# Mutations at the interface of a nanobody with sulfurtransferase TusD

Target, sulfurtransferase TusD of insect endosymbionts: MILNYCMMVNSPAYGKQQTKTALQFAKTLLKCNHHINTIFFYQDGVTNANCLHTSASDEINIVLAWCQLAQKFKIKLNICVSASIRRGIINTEQTKLFNIKNTSSGNIQPDFNLVGLGSFAQELFICNRFIQF

Starting nanobody, numbered sequentially: QVQLVESGGGLVQPGGSLRLSCAASRSIDSNFMVGWYRQAPGKERESVASHFEGEPDYYADSVKGRFTISRDNAKNTVYLQMNSLKPEDTAVYYCTTTDLKGGDRSWGQGTQVTVSS

Modelled complex:
Amino acid sequence: MILNYCMMVNSPAYGKQQTKTALQFAKTLLKCNHHINTIFFYQDGVTNANCLHTSASDEINIVLAWCQLAQKFKIKLNICVSASIRRGIINTEQTKLFNIKNTSSGNIQPDFNLVGLGSFAQELFICNRFIQF
Amino acid sequence: QVQLVESGGGLVQPGGSLRLSCAASRSIDSNFMVGWYRQAPGKERESVASHFEGEPDYYADSVKGRFTISRDNAKNTVYLQMNSLKPEDTAVYYCTTTDLKGGDRSWGQGTQVTVSS
């Protein structure tokens, strides 16, 4: 039986083990031929969309790892708009709206979509399984 | 698991109002996202409104400005205030909860709302 999963990631890209666990879980699900419809990044998890992160030479680049997975398996990578604003994760339009000096563009990795909580509510209703990290 | 019972549906004329209630069988805390979905005959189920503490409420474009979701944690009850009702709002309305910490999801049996002139 093939199941459709929705994932929520609350843990930051770096500094906590939960995000690495989430990435491994996602890889394992896809290896077992299950589907992930959406990965929703909430709270500190929105930092997974920050394109300005640079990994150490002996670490995986978590942001790029999510993008590679999503591109290969057609997974929606969504970040919460309110959580993102509070944490300085913004798009170009928001830099203008908030009059952010010292940048003409935002820092969101292009693969990620800025959405409201309502988008996640709909995904939760239509998926078979929900899990959060 | 949380058991949910909806009430407050019925027949109403266009332009009228209804208030739906959803009683939860046990305490639902701030980790629960609560919402209302509807399904009209022959249509797919659609999200109408959702509420999560500390975040702006969500409304579908078709109901924005007319419907209001609210939650009374002391009474373990979720409400949907529906104003300026239209025939297009005719559907079975379902209350839902999702425990965003534990992953448990619940939904009720639904309550019929019919808007007819």
């Amino acid at each position: 039986m093939i199941l459709n999963y929705c994932m929520m990631v609350n843990s930051p890209a770096y500094g906590k083990q939960q995000t690495k666990t989430a990435l491994q879980f996602a890889k394992t699900l896809l290896k077992c031929n299950h589907h992930i419809n959406t990965i929703f990044f909430y709270q500190d998890g929105v930092t997974n969309a920050n394109c300005l992160h640079t990994s150490a030479s002996d670490e995986i680049n978590i942001v790029l790892a999510w993008c590679q997975l999503a591109q290969k398996f057609k997974i929606k990578l969504n970040i919460c708009v309110s959580a993102s604003i509070r944490r300085g994760i913004i798009n170009t339009e928001q830099t203008k709206l908030f009059n952010i000096k010292n940048t003409s563009s935002g820092n969101i990795q292009p693969d990620f979509n800025l959405v409201g909580l309502g988008s996640f509510a709909q995904e939760l209703f239509i998926c078979n399984r929900f899990i959060q990290f | 698991q949380v058991q949910l019972v909806e009430s407050g549906g019925g027949l109403v004329q266009p332009g009228g109002s209804l208030r739906l209630s959803c009683a939860a069988s046990r305490s639902i805390d701030s980790n629960f996202m609560v919402g209302w979905y509807r399904q009209a005959p022959g249509k797919e189920r659609e999200s109408v409104a959702s509420h999560f503490e500390g975040e702006p409420d969500y409304y579908a474009d078709s109901v924005k400005g007319r419907f209001t979701i609210s939650r009374d944690n002391a009474k373990n009850t979720v409400y949907l205030q529906m104003n300026s009702l239209k025939p297009e709002d005719t559907a079975v309305y379902y209350c839902t909860t999702t425990d965003l910490k534990g992953g448990d999801r619940s939904w009720g049996q639904g309550t019929q709302v019919t808007v007819s002139s």

All structures and binding outcomes below were computed, not measured.

## Thr98Phe, Leu100Phe, Gly102Arg and Arg105Lys

In the nanobody's CDR3, Thr98 touched target Leu124, Leu100 met target Met8 and Phe130, and Arg105 hydrogen-bonded to the target backbone. Gly102 had no stable partner.

The variant ranked better and became the parent. Both phenylalanines packed against target Leu124 and Phe130, and Phe100 added a backbone hydrogen bond to target Gln132. Lys105 still bonded to the backbone, while Arg102 found no lasting contact. Fuller hydrophobic packing probably helped, although no mutation was isolated.

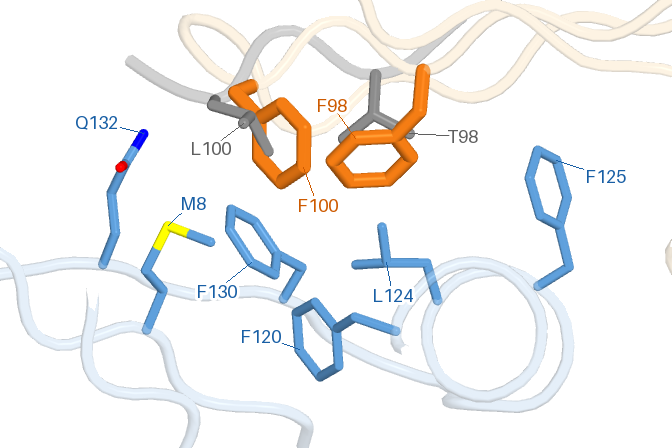
Leu100Phe and Thr98Phe (old side chains gray, new orange) beside target Met8, Leu124 and Phe130 (blue). Here and below, any dashes link polar atoms that lie close in one sampled model; some don't hold up in repeat predictions, and the text doesn't count them.

## Ser50Arg and Gly103Ala

Ser50 in CDR2 grazed target Gly118 and Ala121, as Gly103 did target Phe130. This pair of mutations ranked far worse. Both replacements packed against those same neighbours, but nanobody Tyr37, Glu55 and Tyr58 lost contacts, suggesting that the bulky arginine displaced the surrounding interface.

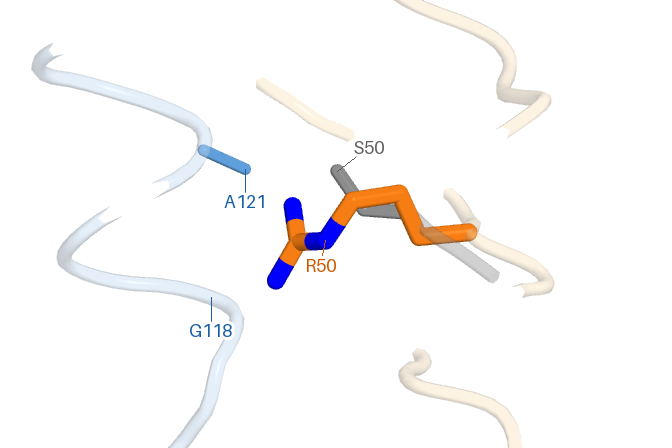
Ser50Arg beside target Gly118 and Ala121.

## Met33Ile and Phe100Thr

Met33 in CDR1 lay against target Leu117 and Ala121, while Phe100 covered target Met8, Leu124 and Phe130. The mutations were predicted to strengthen binding and were carried forward. Ile33 contacted target Leu117 and Phe120, and Thr100 kept only the backbone bond. Packing gained elsewhere, including Phe98 against target Phe125, may have offset the missing ring.

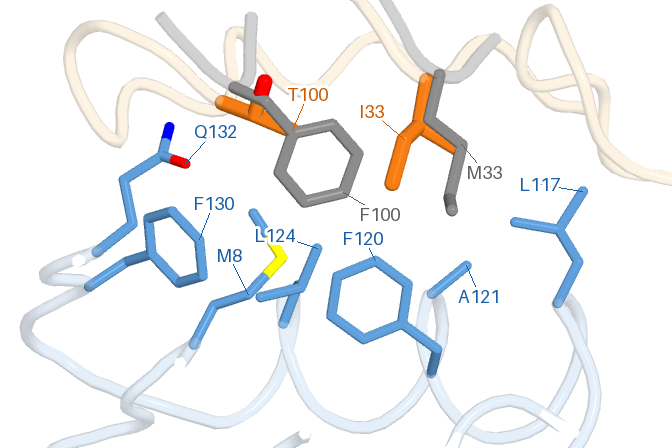
Phe100Thr and Met33Ile with target Leu117, Phe120 and Phe130.

## Ile33Leu, Phe52Tyr and Thr100Phe

Ile33 touched target Leu117 and Phe120, Phe52 met target Tyr42 and Leu117, and the Thr100 backbone bonded to target Gln132. The combination ranked worse. Leu33 shifted to target Ala121 and Phe100 recovered its hydrophobic contacts. Tyr52 kept the same partners without gaining a hydrogen bond, so burying its hydroxyl may have been costly.

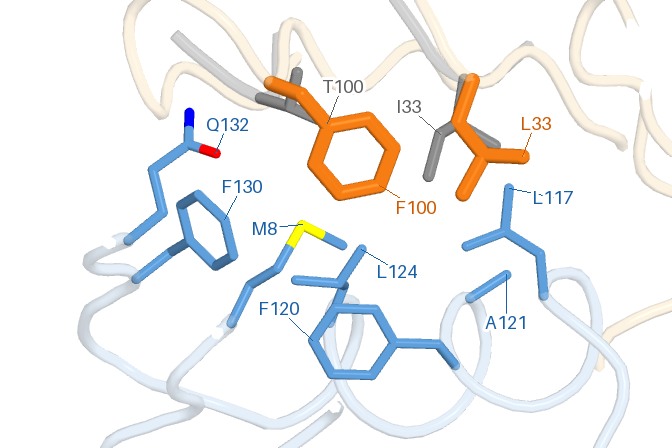
Thr100Phe and Ile33Leu with target Met8, Ala121 and Phe130.

## Ser50Asp, Pro56Gln, Tyr58Glu and Ser106Thr

Ser50 and Tyr58 rested on target Leu117, with Tyr58 also covering target Gly118. Pro56 and Ser106 were peripheral. The mutations were predicted to destabilize the complex greatly, and no reliable binding geometry emerged. Placing two carboxylates beside a hydrophobic patch was a plausible cause.

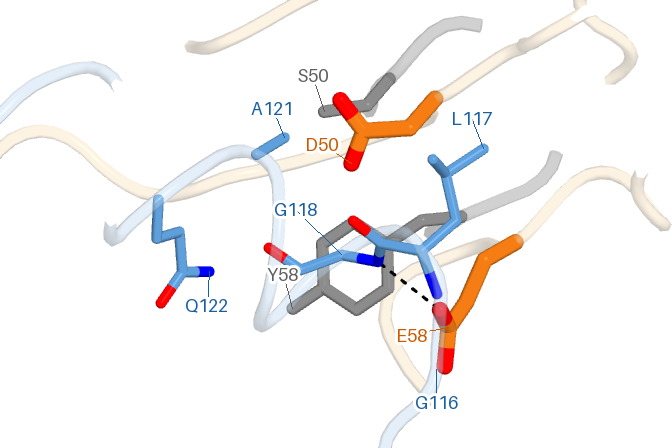
Tyr58Glu and Ser50Asp near target Leu117, Gly118 and Gln122.

## Ser50Tyr, Tyr58Leu, Phe98Ile and Thr100Asn

Ser50 and Tyr58 shared target Leu117, Phe98 spanned target Leu124, Phe125 and Phe130, and Thr100 supplied its backbone bond. This variant ranked far worse and could not be placed confidently. Crowding at position 50 and the removal of two contacting rings may both have contributed.

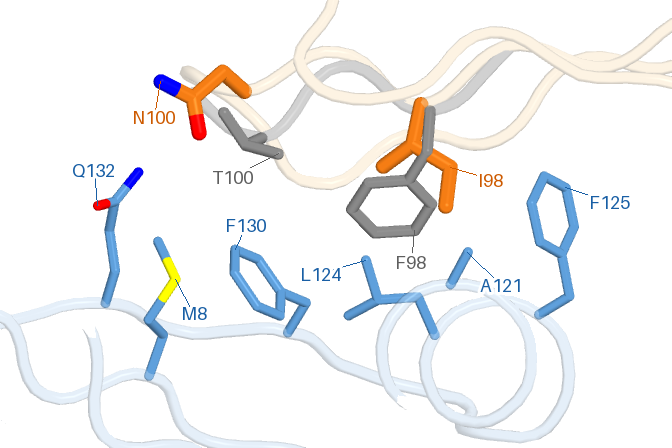
Phe98Ile and Thr100Asn, overlaid on the parent's pose, near target Leu124, Phe130 and Gln132.

## Glu55Leu and Thr96Asn

Glu55 hydrogen-bonded to target Tyr42 and Ser82, and Thr96 touched target Phe125. Replacing both was expected to hurt severely, and the pose became uncertain. The likely problems were that leucine could not form those bonds and asparagine offered the aromatic ring a more polar neighbour.

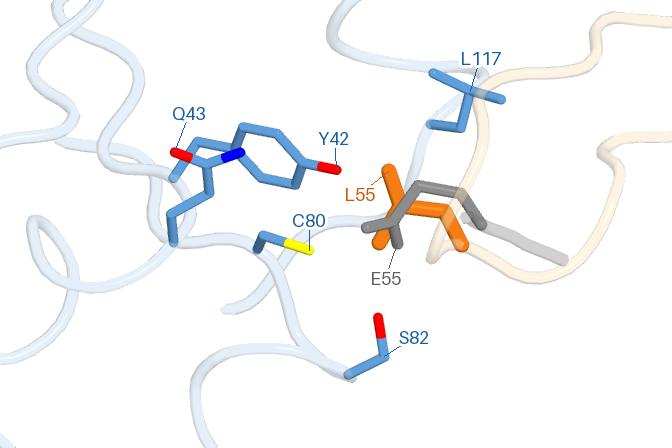
Glu55Leu beside target Tyr42 and Ser82.

## Phe98Leu and Thr100Leu

Phe98 contacted target Leu124, Phe125 and Phe130, whereas Thr100 engaged only target Gln132. With leucine at both positions, the design ranked worse. Leu98 exchanged target Phe130 for Ala121, and Leu100 reached target Phe120 and Phe130. This added packing apparently did not replace the ring at position 98.

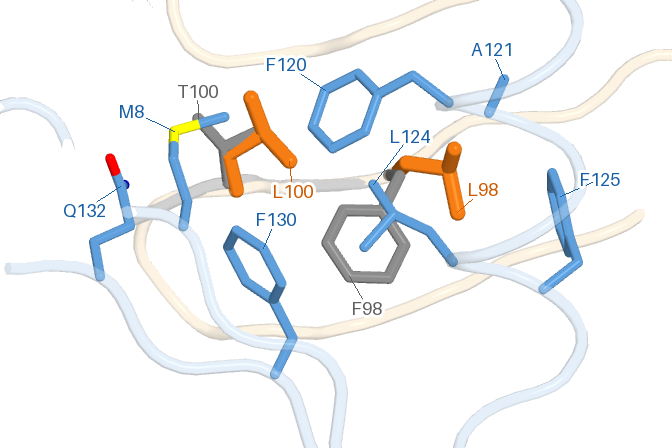
Phe98Leu and Thr100Leu with target Phe120, Phe125 and Phe130.

## Ile33Leu, Phe98Leu and Thr100Leu

The same two leucines were combined with a third, replacing Ile33, which touched target Leu117 and Phe120. Binding was predicted to weaken greatly relative to the parent. Leu33 merely brushed target Leu124, Leu98 packed on that residue alone, and Leu100 retained just its backbone bond. Comparison with the preceding variant suggested that Ile33Leu hurt in this background, perhaps by loosening the hydrophobic cluster.

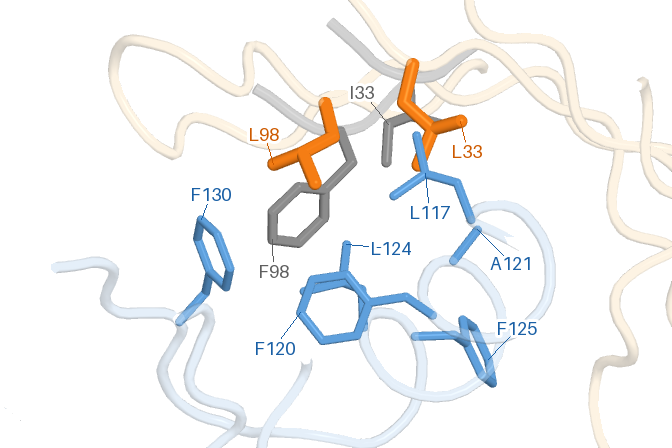
Ile33Leu and Phe98Leu with target Leu117, Phe120 and Leu124.

## Ser50Gly and Phe98Leu

Ser50 adjoined target Leu117, and Phe98 sat among target Leu124, Phe125 and Phe130. The variant ranked far worse, with no dependable pose. Shrinking both side chains probably removed packing, and glycine may also have made CDR2 more flexible.

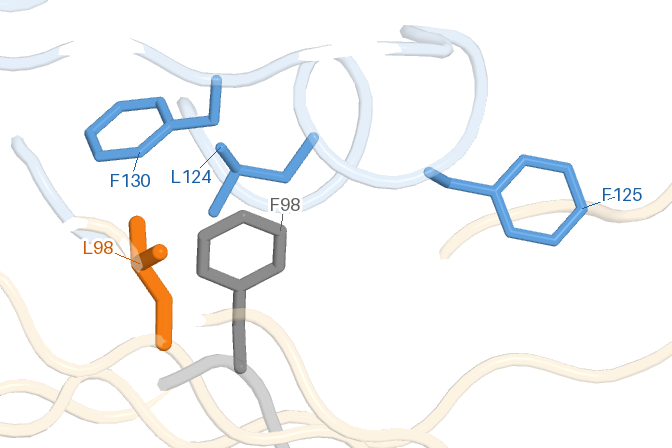
Phe98Leu among target Leu124, Phe125 and Phe130.

## His51Thr, Phe52Trp and Glu55Trp

His51 skimmed target Leu117, Phe52 packed against target Tyr42 and Leu117, and Glu55 bonded to target Tyr42 and Ser82. Together the mutations were expected to hurt. Thr51 remained marginal, and both tryptophans extended to target Phe120, but the bond to target Ser82 disappeared. Broader packing may have been a poor exchange for that polar interaction.

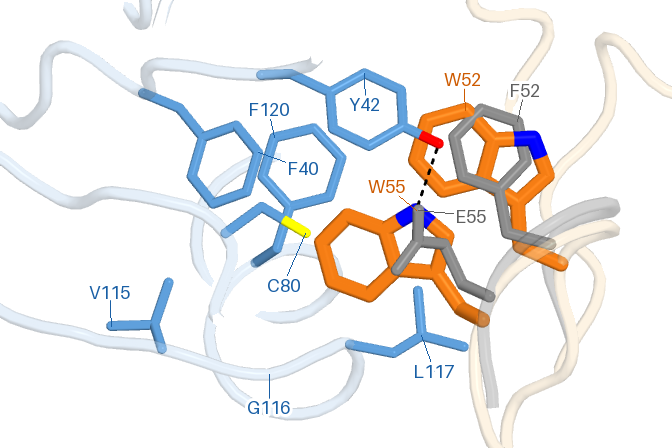
Glu55Trp and Phe52Trp with target Tyr42, Cys80, Leu117 and Phe120.

## Ile33Leu, Ser50Asn and Thr100Phe

Ile33 and Ser50 both touched target Leu117, and Thr100 offered only its backbone bond. Predicted to stabilize the complex, this variant became the parent.

Asn50 hydrogen-bonded to the backbone of target Gly118, and Tyr58 gained a bond to target Gln122. Leu33 met target Ala121, while Phe100 covered target Met8, Leu124 and Phe130. The same mutations at 33 and 100 had ranked worse alongside Phe52Tyr, so the difference lay in adding Asn50, keeping Phe52, or both.

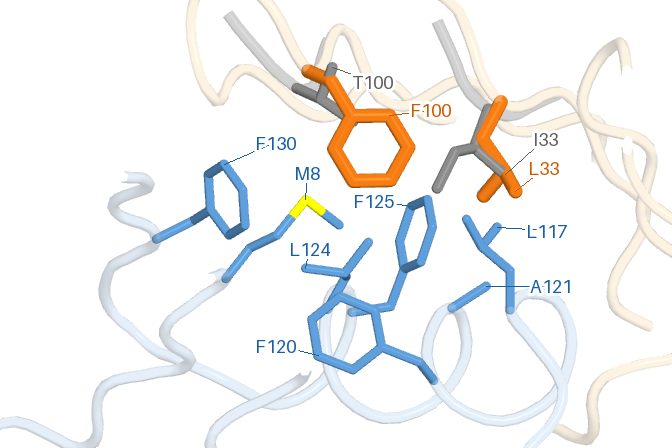
Thr100Phe and Ile33Leu with target Met8, Ala121 and Leu124.

## Asn50Lys, Phe98Asn and Gly103Ser

Asn50 bonded to target Gly118, Phe98 occupied the hydrophobic patch, and Gly103 lay at the edge of target Phe130. The variant ranked far worse, and its placement was unresolved. Lysine may have been too long for position 50, and asparagine too polar for position 98.

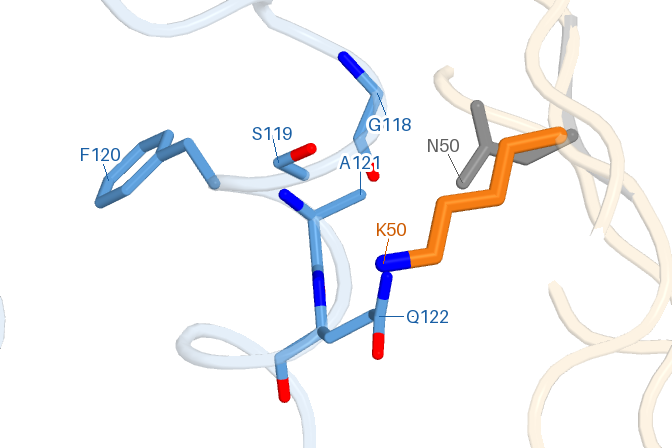
Asn50Lys, overlaid on the parent's pose, near target Gly118 and Gln122.

## Leu33Ile, Tyr58Lys and Phe98Trp

Leu33 touched target Ala121, Tyr58 engaged target Gly118 and Gln122, and Phe98 met target Leu124, Phe125 and Phe130. These mutations were predicted to weaken binding sharply, leaving no trustworthy pose. Because isoleucine had been tolerated earlier, losing tyrosine or overfilling position 98 seemed likelier explanations.

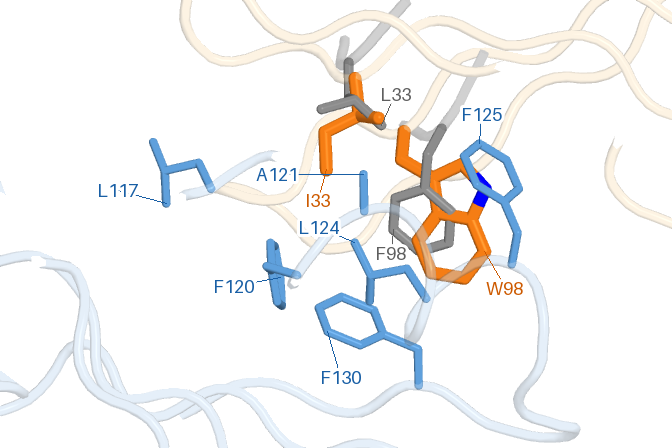
Phe98Trp and Leu33Ile with target Ala121, Leu124 and Phe125.

## Gly54Tyr, Thr97Val, Phe100Met and Ser106Gly

Gly54, Thr97 and Ser106 scarcely reached the target, whereas Phe100 packed against its Met8, Leu124 and Phe130. The result ranked far worse. Met100 preserved those contacts and added target Phe120, and the other replacements stayed peripheral. Nanobody Asn50 lost its hold on target Gly118, hinting at a shifted interface, but contacts at the mutated sites did not explain the decline.

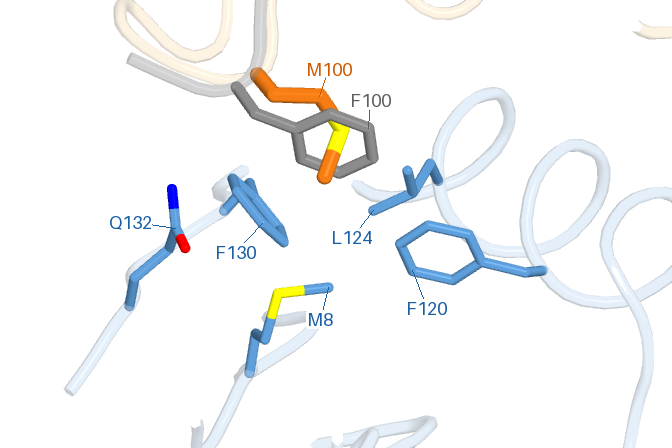
Phe100Met with target Met8, Phe120, Leu124 and Phe130.

## Leu33Met, Thr96Asn, Phe98Lys and Gly103Thr

Leu33 contacted target Ala121, Thr96 and Phe98 shared target Phe125, and Gly103 grazed target Phe130. A large destabilization was predicted, and no convincing arrangement was found. Introducing a charged lysine into the hydrophobic patch was a likely contributor.

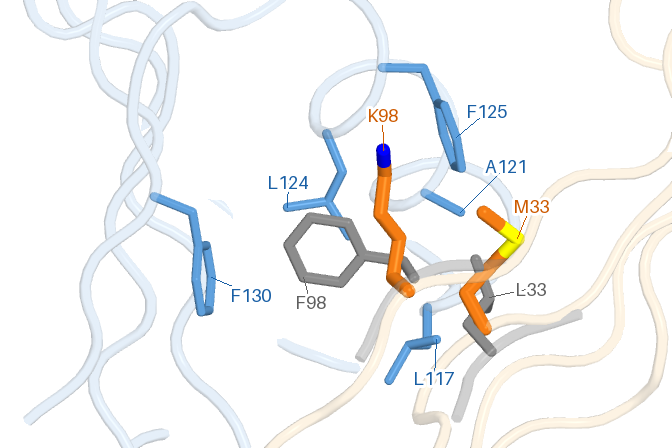
Phe98Lys and Leu33Met, overlaid on the parent's pose, near target Ala121, Phe125 and Phe130.

## The combined mutations

The best design was the Ile33Leu, Ser50Asn and Thr100Phe variant. It ranked far better than the starting nanobody, from which it differed by Met33Leu, Ser50Asn, Thr98Phe, Leu100Phe, Gly102Arg and Arg105Lys, and its interface was confidently predicted.

Final sequence: QVQLVESGGGLVQPGGSLRLSCAASRSIDSNFLVGWYRQAPGKERESVANHFEGEPDYYADSVKGRFTISRDNAKNTVYLQMNSLKPEDTAVYYCTTFDFKRGDKSWGQGTQVTVSS

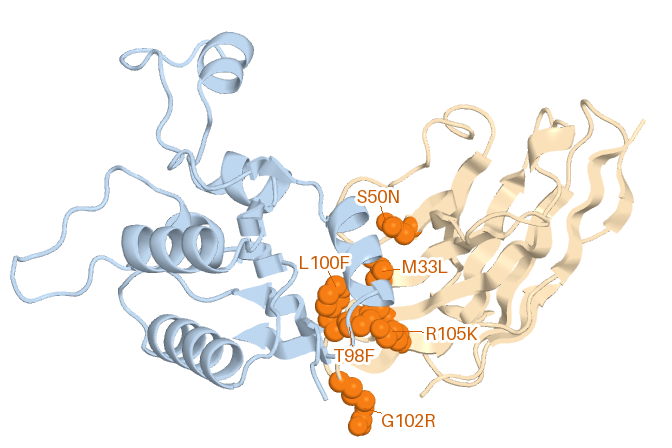
The final complex, with the target pale blue, the nanobody pale orange and side chains differing from the start as orange spheres.

The predictions favored hydrophobic coverage of target Met8, Leu124, Phe125 and Phe130. Every variant that replaced nanobody Phe98 ranked worse, although all carried other mutations. Position 100 accepted phenylalanine or threonine with its backbone bond intact, and position 33 took leucine or isoleucine depending on context. Nanobody Tyr37, Thr96, Lys105 and Trp107 completed the packing around target Phe125, with Lys105 also bonding to the target backbone.

In CDR2, the predictions favored Phe52 together with hydrogen-bonding side chains: Asn50 for target Gly118, Glu55 for target Tyr42 and Ser82, and Tyr58 for target Gln122. They disfavored combinations that put charge or bulk at position 50, charge at 58 or polarity at 98, or that traded the hydrogen bonding of Glu55 for more hydrophobic surface.